Mutations in a minibinder against an Smr domain

Target, the Smr domain of Schizosaccharomyces pombe protein C11H11.03c: IDLHGLYIDEAVQAVQQRIENCIRRGDNHLHIIVGRGNHSANHVEKLRPAIVRMLEQQSIKYNSEVNEGRIYVYLP

Starting minibinder, 87 residues: MSVADYSEPEVISVIARLVRRNARRYVRNSGVSRAEFKAALREELRENGEAHAERLRRFAESEDDLNDQAFVVALRARRRAEARRAQ

Predicted starting complex, target first:
Amino acid sequence: IDLHGLYIDEAVQAVQQRIENCIRRGDNHLHIIVGRGNHSANHVEKLRPAIVRMLEQQSIKYNSEVNEGRIYVYLP
Amino acid sequence: MSVADYSEPEVISVIARLVRRNARRYVRNSGVSRAEFKAALREELRENGEAHAERLRRFAESEDDLNDQAFVVALRARRRAEARRAQ
Repeated sequence: IDLHGLYIDEAVQAVQQRIENCIRRGDNHLHIIVGRGNHSANHVEKLRPAIVRMLEQQSIKYNSEVNEGRIYVYLP
Repeated sequence: MSVADYSEPEVISVIARLVRRNARRYVRNSGVSRAEFKAALREELRENGEAHAERLRRFAESEDDLNDQAFVVALRARRRAEARRAQ
């Protein structure tokens, strides 16, 4: 899922919907693209923390340290 | 065939179809009628459809990305319809 260029609230809701669909289907991982380094409004700096916060609030396992522009989500 | 192989109008058309197919779900817990939602959808795609399609053509890796973009479009359409009701 590519969140580049989305408002933060839109991105959060889109990720939530995708996660719910993945769980329903039995998919166990998801890649979230938060940045590519060609932004104009500093959305990457606000987007990544917002997504990480929502994942932590739901106790969803993730890794965001392998690639700064991506968040890897691991679903049960 | 990937989403990148579709023309921009074709991508917009697919997004619109997916959103309309699920319109009942998007308005179920809101004060917005299906007709109001569909009118707002047309306006959202008229104003921002090219940007939505461009994002998909550049970044889509799977059909799930298409579904995610349709959800974003639906969210914007509902928000637009709700804002009109508040006026």

The site on the target combines helix residues D9, E10, Q13, A14, Q17, R18, N21, R24 and R25 with strand residue I33 and loop residues I1, D2, H4, G5, L6, Y7, D27 and R36. All structures and binding outcomes here are computed, not measured in the lab. Each mutant is made from and compared with the working design, initially the starting minibinder, which has no reliably modelled position on the target.

1. Problem: Is the S13R/F59R mutant predicted to lose affinity for the target? Solution: No, predicted affinity is about the same. The mutations put arginine in place of a small polar residue in the binder's helix 1 and an aromatic residue in a loop. The binder's placement is uncertain both before and after, so there are no contacts to interpret. Neither mutation is kept.

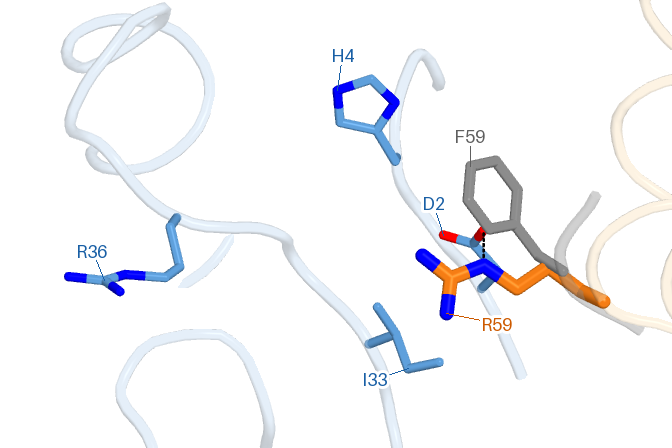
F59R with target D2, H4, I33 and R36, showing the old side chain in gray, the new one in orange and target residues in blue. Dashes in these pictures mark polar contacts in a single prediction; the text counts only contacts that most of the models share.

2. Problem: Is E44Y/Q69V likely to make the binder stickier toward the target? Solution: Yes, it is predicted to be stickier. The binder now takes up a defined position, although Y44 in helix 2 only grazes target L6 and V69 in helix 3 makes no lasting contact. The more hydrophobic side chains may help the binder's own helices pack, but neither mutation can be credited alone. This mutant becomes the working design.

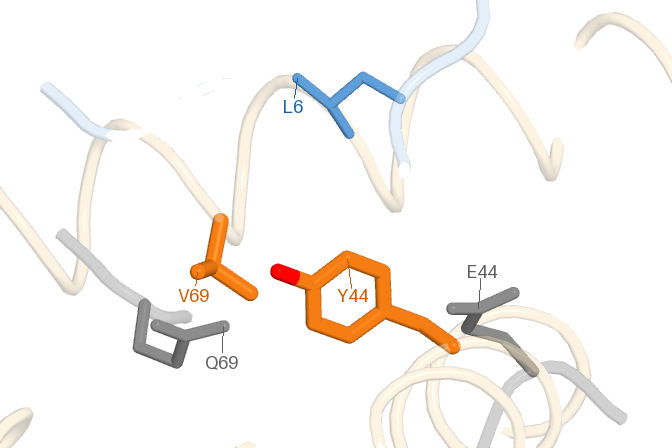
E44Y and Q69V with target L6, the old binder superimposed on the new pose.

3. Problem: Is predicted binding preserved, improved, or reduced following Y26V/R79K? Solution: Probably reduced. In helix 1, Y26 rests against target Q17 and hydrogen-bonds to target N21, and the shorter valine does neither. In helix 3, K79 retains the arginine's salt bridge to target D9 and adds one to E10. Losing the tyrosine therefore seems the likelier cost, though the mutations are not tested separately. Both are dropped.

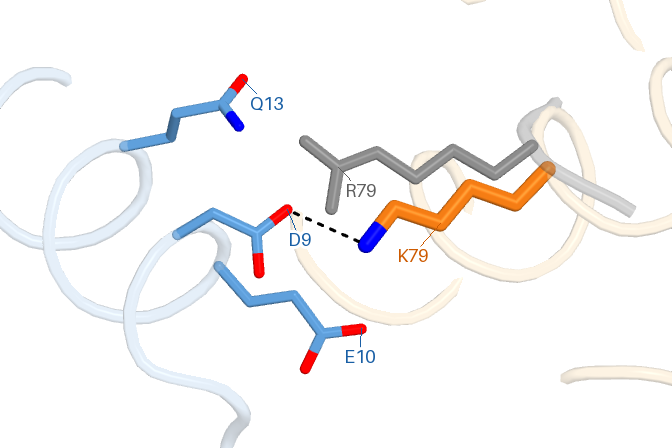
R79K with target D9, E10 and Q13.

4. Problem: Does R76E make the modelled binder–target association less stable? Solution: Yes, it is predicted to be far less stable. R76 in helix 3 hydrogen-bonds to the backbone of target G5 and lies against target E10, forming a salt bridge. Glutamate cannot donate that hydrogen bond and would bring a negative charge up to E10, which plausibly explains why the binder loses its defined position. R76 stays.

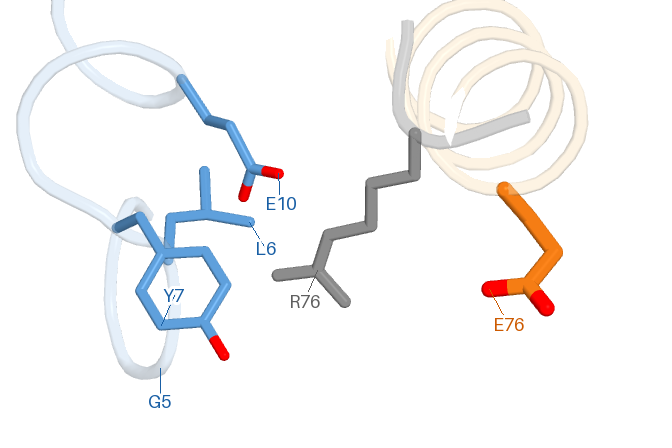
R76E with target G5, L6, Y7 and E10.

5. Problem: Do the predictions classify I12L/L66A as affinity-enhancing, affinity-reducing, or neutral? Solution: Affinity-enhancing, as computed. Neither position 12 in helix 1 nor position 66 in helix 3 consistently touches the target, before or after. However, binder N67 gains a hydrogen bond to target N21, so the pair may act indirectly by adjusting how helix 3 sits. Both mutations enter the working design.

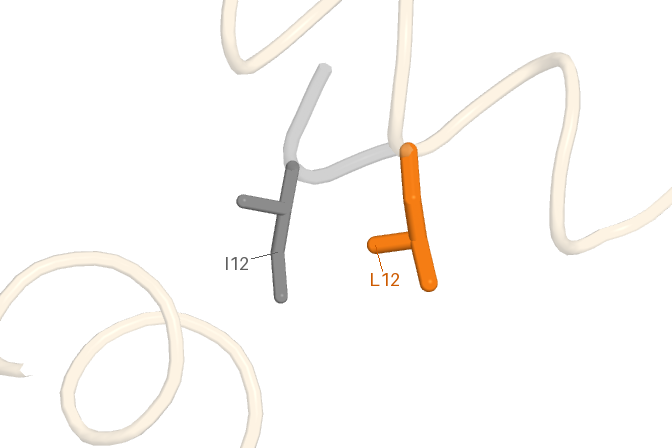
I12L with the old binder superimposed on the new pose and no target residue near enough to draw.

6. Problem: Would A51E/N67D make the binder better? Solution: Probably not; predicted binding looks unchanged. Position 51 in helix 2 has no regular target partner in either form, and D67 in helix 3 hydrogen-bonds to target N21 as asparagine does. Elsewhere, binder E50 and R58 gain salt bridges to target R36 and D2, respectively, while E50 nears the like-charged D2 and binder R79 loses a bridge to target E10. These shifts may cancel out. Neither mutation is kept.

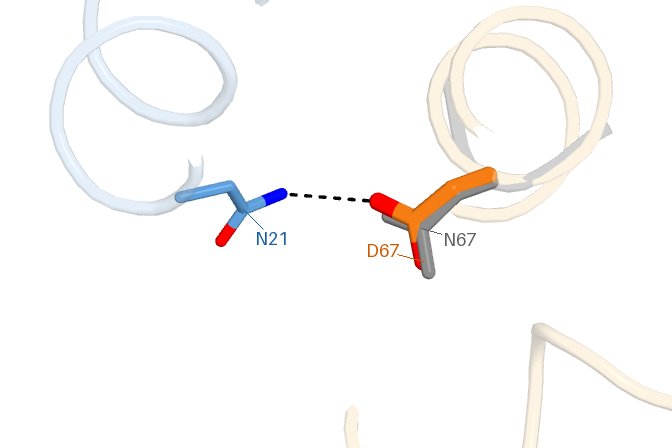
N67D with target N21.

7. Problem: Is the D68T mutant predicted to lose affinity for the target? Solution: Yes, predicted affinity falls. D68 in helix 3 sits against target I1 and R18 and forms a salt bridge with R18. Neutral threonine still meets I1 but offers R18 only a hydrogen bond. Binder D64 also trades its bridge to R18 for a backbone hydrogen bond, and binder R76 loses its bond to target G5. Weaker charge pairing around R18 is a likely cost, despite a new bridge from binder R58 to target D2. D68 stays.

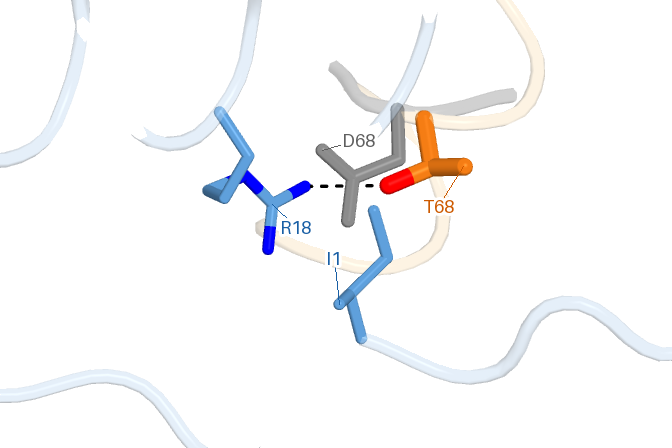
D68T with target I1 and R18.

8. Problem: Is Y44F/V72W likely to make the binder stickier toward the target? Solution: No, it is predicted to be far less sticky. V72 in helix 3 nestles against target L6, which Y44 in helix 2 only brushes, and the mutant cannot be placed reliably. Tryptophan may be too bulky for the space beside L6, although the loss of the tyrosine hydroxyl could also matter. Both mutations are dropped.

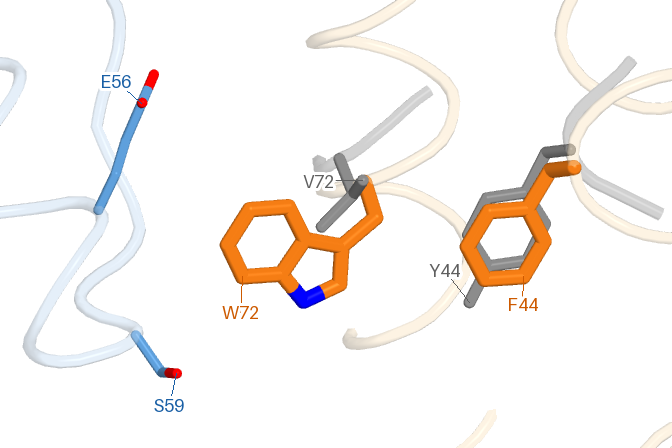
V72W and Y44F with target E56 and S59, the old binder superimposed on the new pose.

9. Problem: Is predicted binding preserved, improved, or reduced following D68I/E82L? Solution: Reduced. Both positions lie in helix 3, but 82 makes no lasting target contact either way. I68 touches target I1, Q17 and R18, yet cannot form the salt bridge to R18. Binder H52 and R55 gain contacts with target H4 and D2, while binder R79 loses its bridge to target E10. Together with D68T, this suggests that added packing does not replace the charge at 68. Neither mutation is kept.

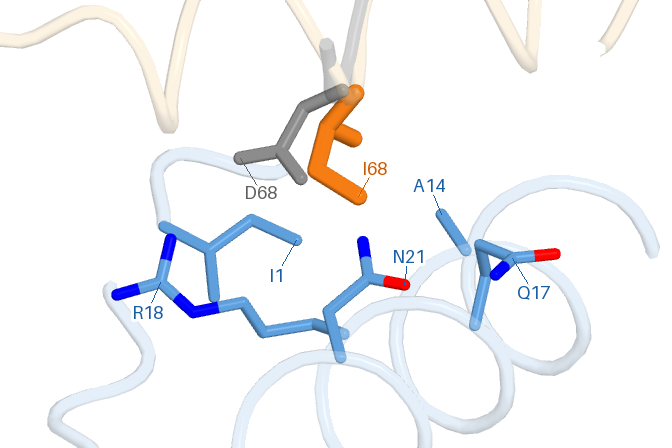
D68I with target I1, A14, Q17, R18 and N21.

10. Problem: Does F59R make the modelled binder–target association less stable? Solution: No, it is predicted to become more stable. The contacts do not explain this: the loop residue has no regular target partner in either form, and binder R79 loses its bridge to target E10. The same mutation brings no gain alongside S13R in mutant 1, so its effect may depend on the rest of the sequence. F59R joins the working design.

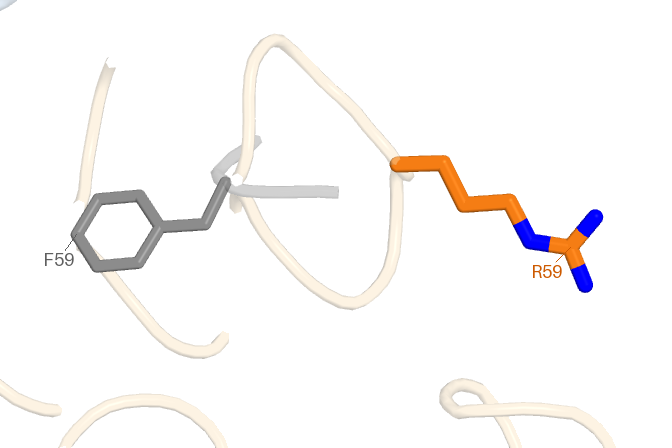
F59R with the old binder superimposed on the new pose and no target residue near enough to draw.

11. Problem: Do the predictions classify R58E/L75R as affinity-enhancing, affinity-reducing, or neutral? Solution: Strongly affinity-reducing, as computed. L75 in helix 3 leans on target E10, whereas R58 in helix 2 makes no persistent target contact. Arginine might seem a good partner for E10, yet the mutant has no dependable placement. Lost leucine packing, the charge reversal at 58, or both may be responsible. The working design is unchanged.

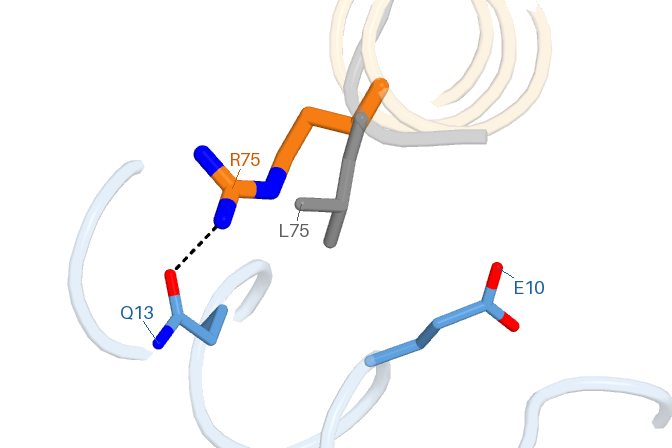
L75R with target E10 and Q13.

12. Problem: Would D64E/R76K make the binder better? Solution: Probably not; predicted binding looks far worse. In helix 3, D64 forms salt bridges with target R18 and R25, while R76 engages target E10 and the G5 backbone. Both mutations preserve charge, but the binder's position becomes uncertain. Geometry probably matters at one or both positions, since glutamate is longer than aspartate and lysine lacks arginine's flat, hydrogen-bonding guanidinium group. Neither is kept.

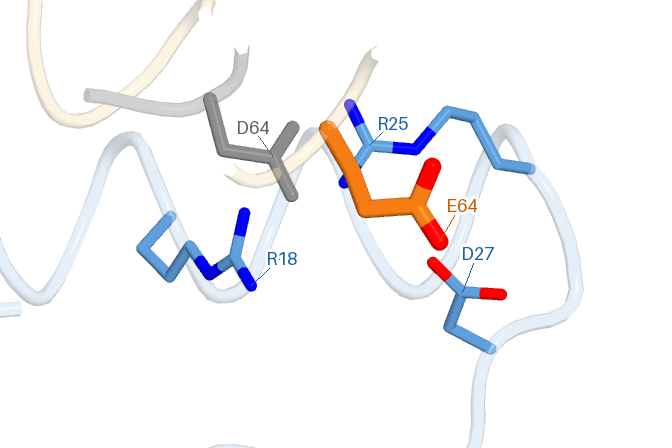
D64E with target R18, R25 and D27.

13. Problem: Is the L75N mutant predicted to lose affinity for the target? Solution: Yes, predicted affinity drops sharply. The smaller, polar asparagine gives up leucine's packing against target E10 and only skims Q13. Binder Y26 and N67 also lose their hydrogen bonds to target N21, while binder H52 and R55 pick up contacts with target H4 and D2. These distant changes suggest that leucine in helix 3 helps seat the whole binder. L75 stays.

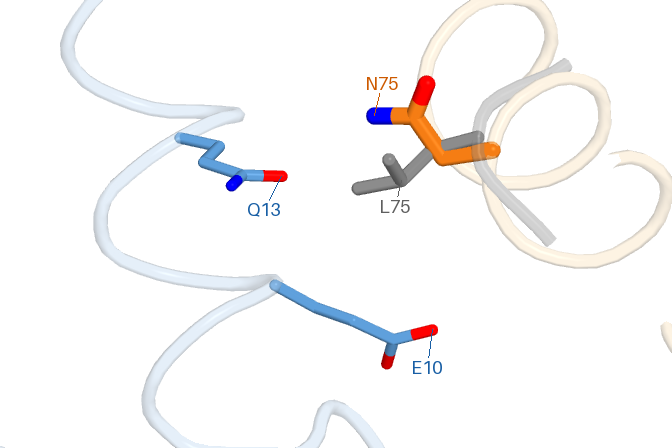
L75N with target E10 and Q13.

14. Problem: Is D68V/F71Y likely to make the binder stickier toward the target? Solution: No, it is predicted to be far less sticky. In helix 3, V68 still meets target I1 but loses both packing and charge pairing with R18. Y71 covers target Q13, A14 and Q17, as phenylalanine does. The lost salt bridge fits the other results at 68, though the added hydroxyl at 71 may carry its own cost. Both mutations are dropped.

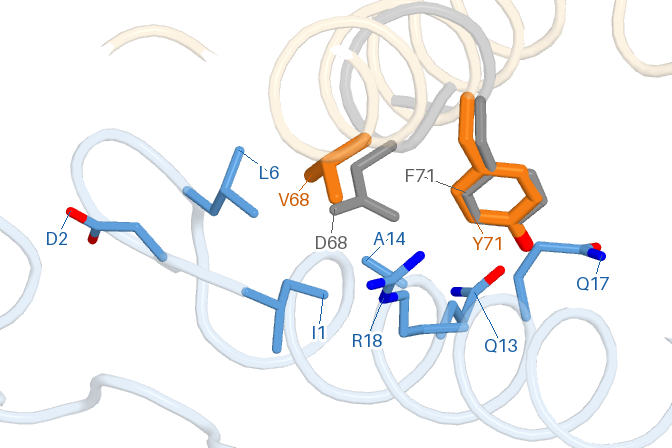
F71Y and D68V with target I1, D2, L6, Q13, A14, Q17 and R18.

The best design overall is mutant 10, which carries I12L, E44Y, F59R, L66A and Q69V. Its predicted binding is far better than that of the start, and its interface is modelled with moderate confidence.

Final sequence: MSVADYSEPEVLSVIARLVRRNARRYVRNSGVSRAEFKAALREYLRENGEAHAERLRRRAESEDDANDVAFVVALRARRRAEARRAQ

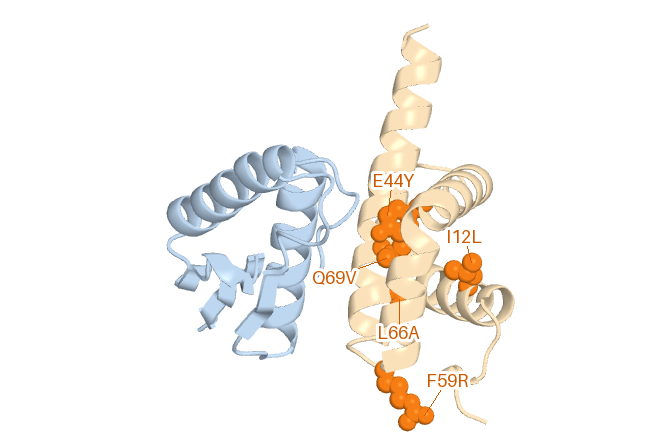
The final complex, with the target in pale blue, the binder in pale orange and side chains that differ from the start as orange spheres.

What does this target want from a binder? The predictions favor an interface carried by helix 3, with charges that complement the target's. At one end, the aspartates D64 and D68 pair with target R18, helped by loop residue E61, and D64 also reaches target R25. At the other, basic R76 engages target E10 and the G5 backbone, and R79 pairs with target D9.

Between these ends, the predictions favor hydrophobic side chains: aromatic F71 over target Q13, A14 and Q17, compact V72 against target L6, and L75 against target E10. Alongside, binder Y26 rests on target Q17 and joins binder R25 and N67 in hydrogen-bonding to target N21. Aspartate appears tolerated at 67.

The predictions disfavor removing the charge at 68, reversing it at 76, or putting a small polar residue at 75. Paired mutations also caution against extra bulk at 72, shrinking Y26, and assuming that like-charged residues are interchangeable at 64 and 76. The favored mutations all lie at positions with little or no direct target contact, and leave the interface side chains intact.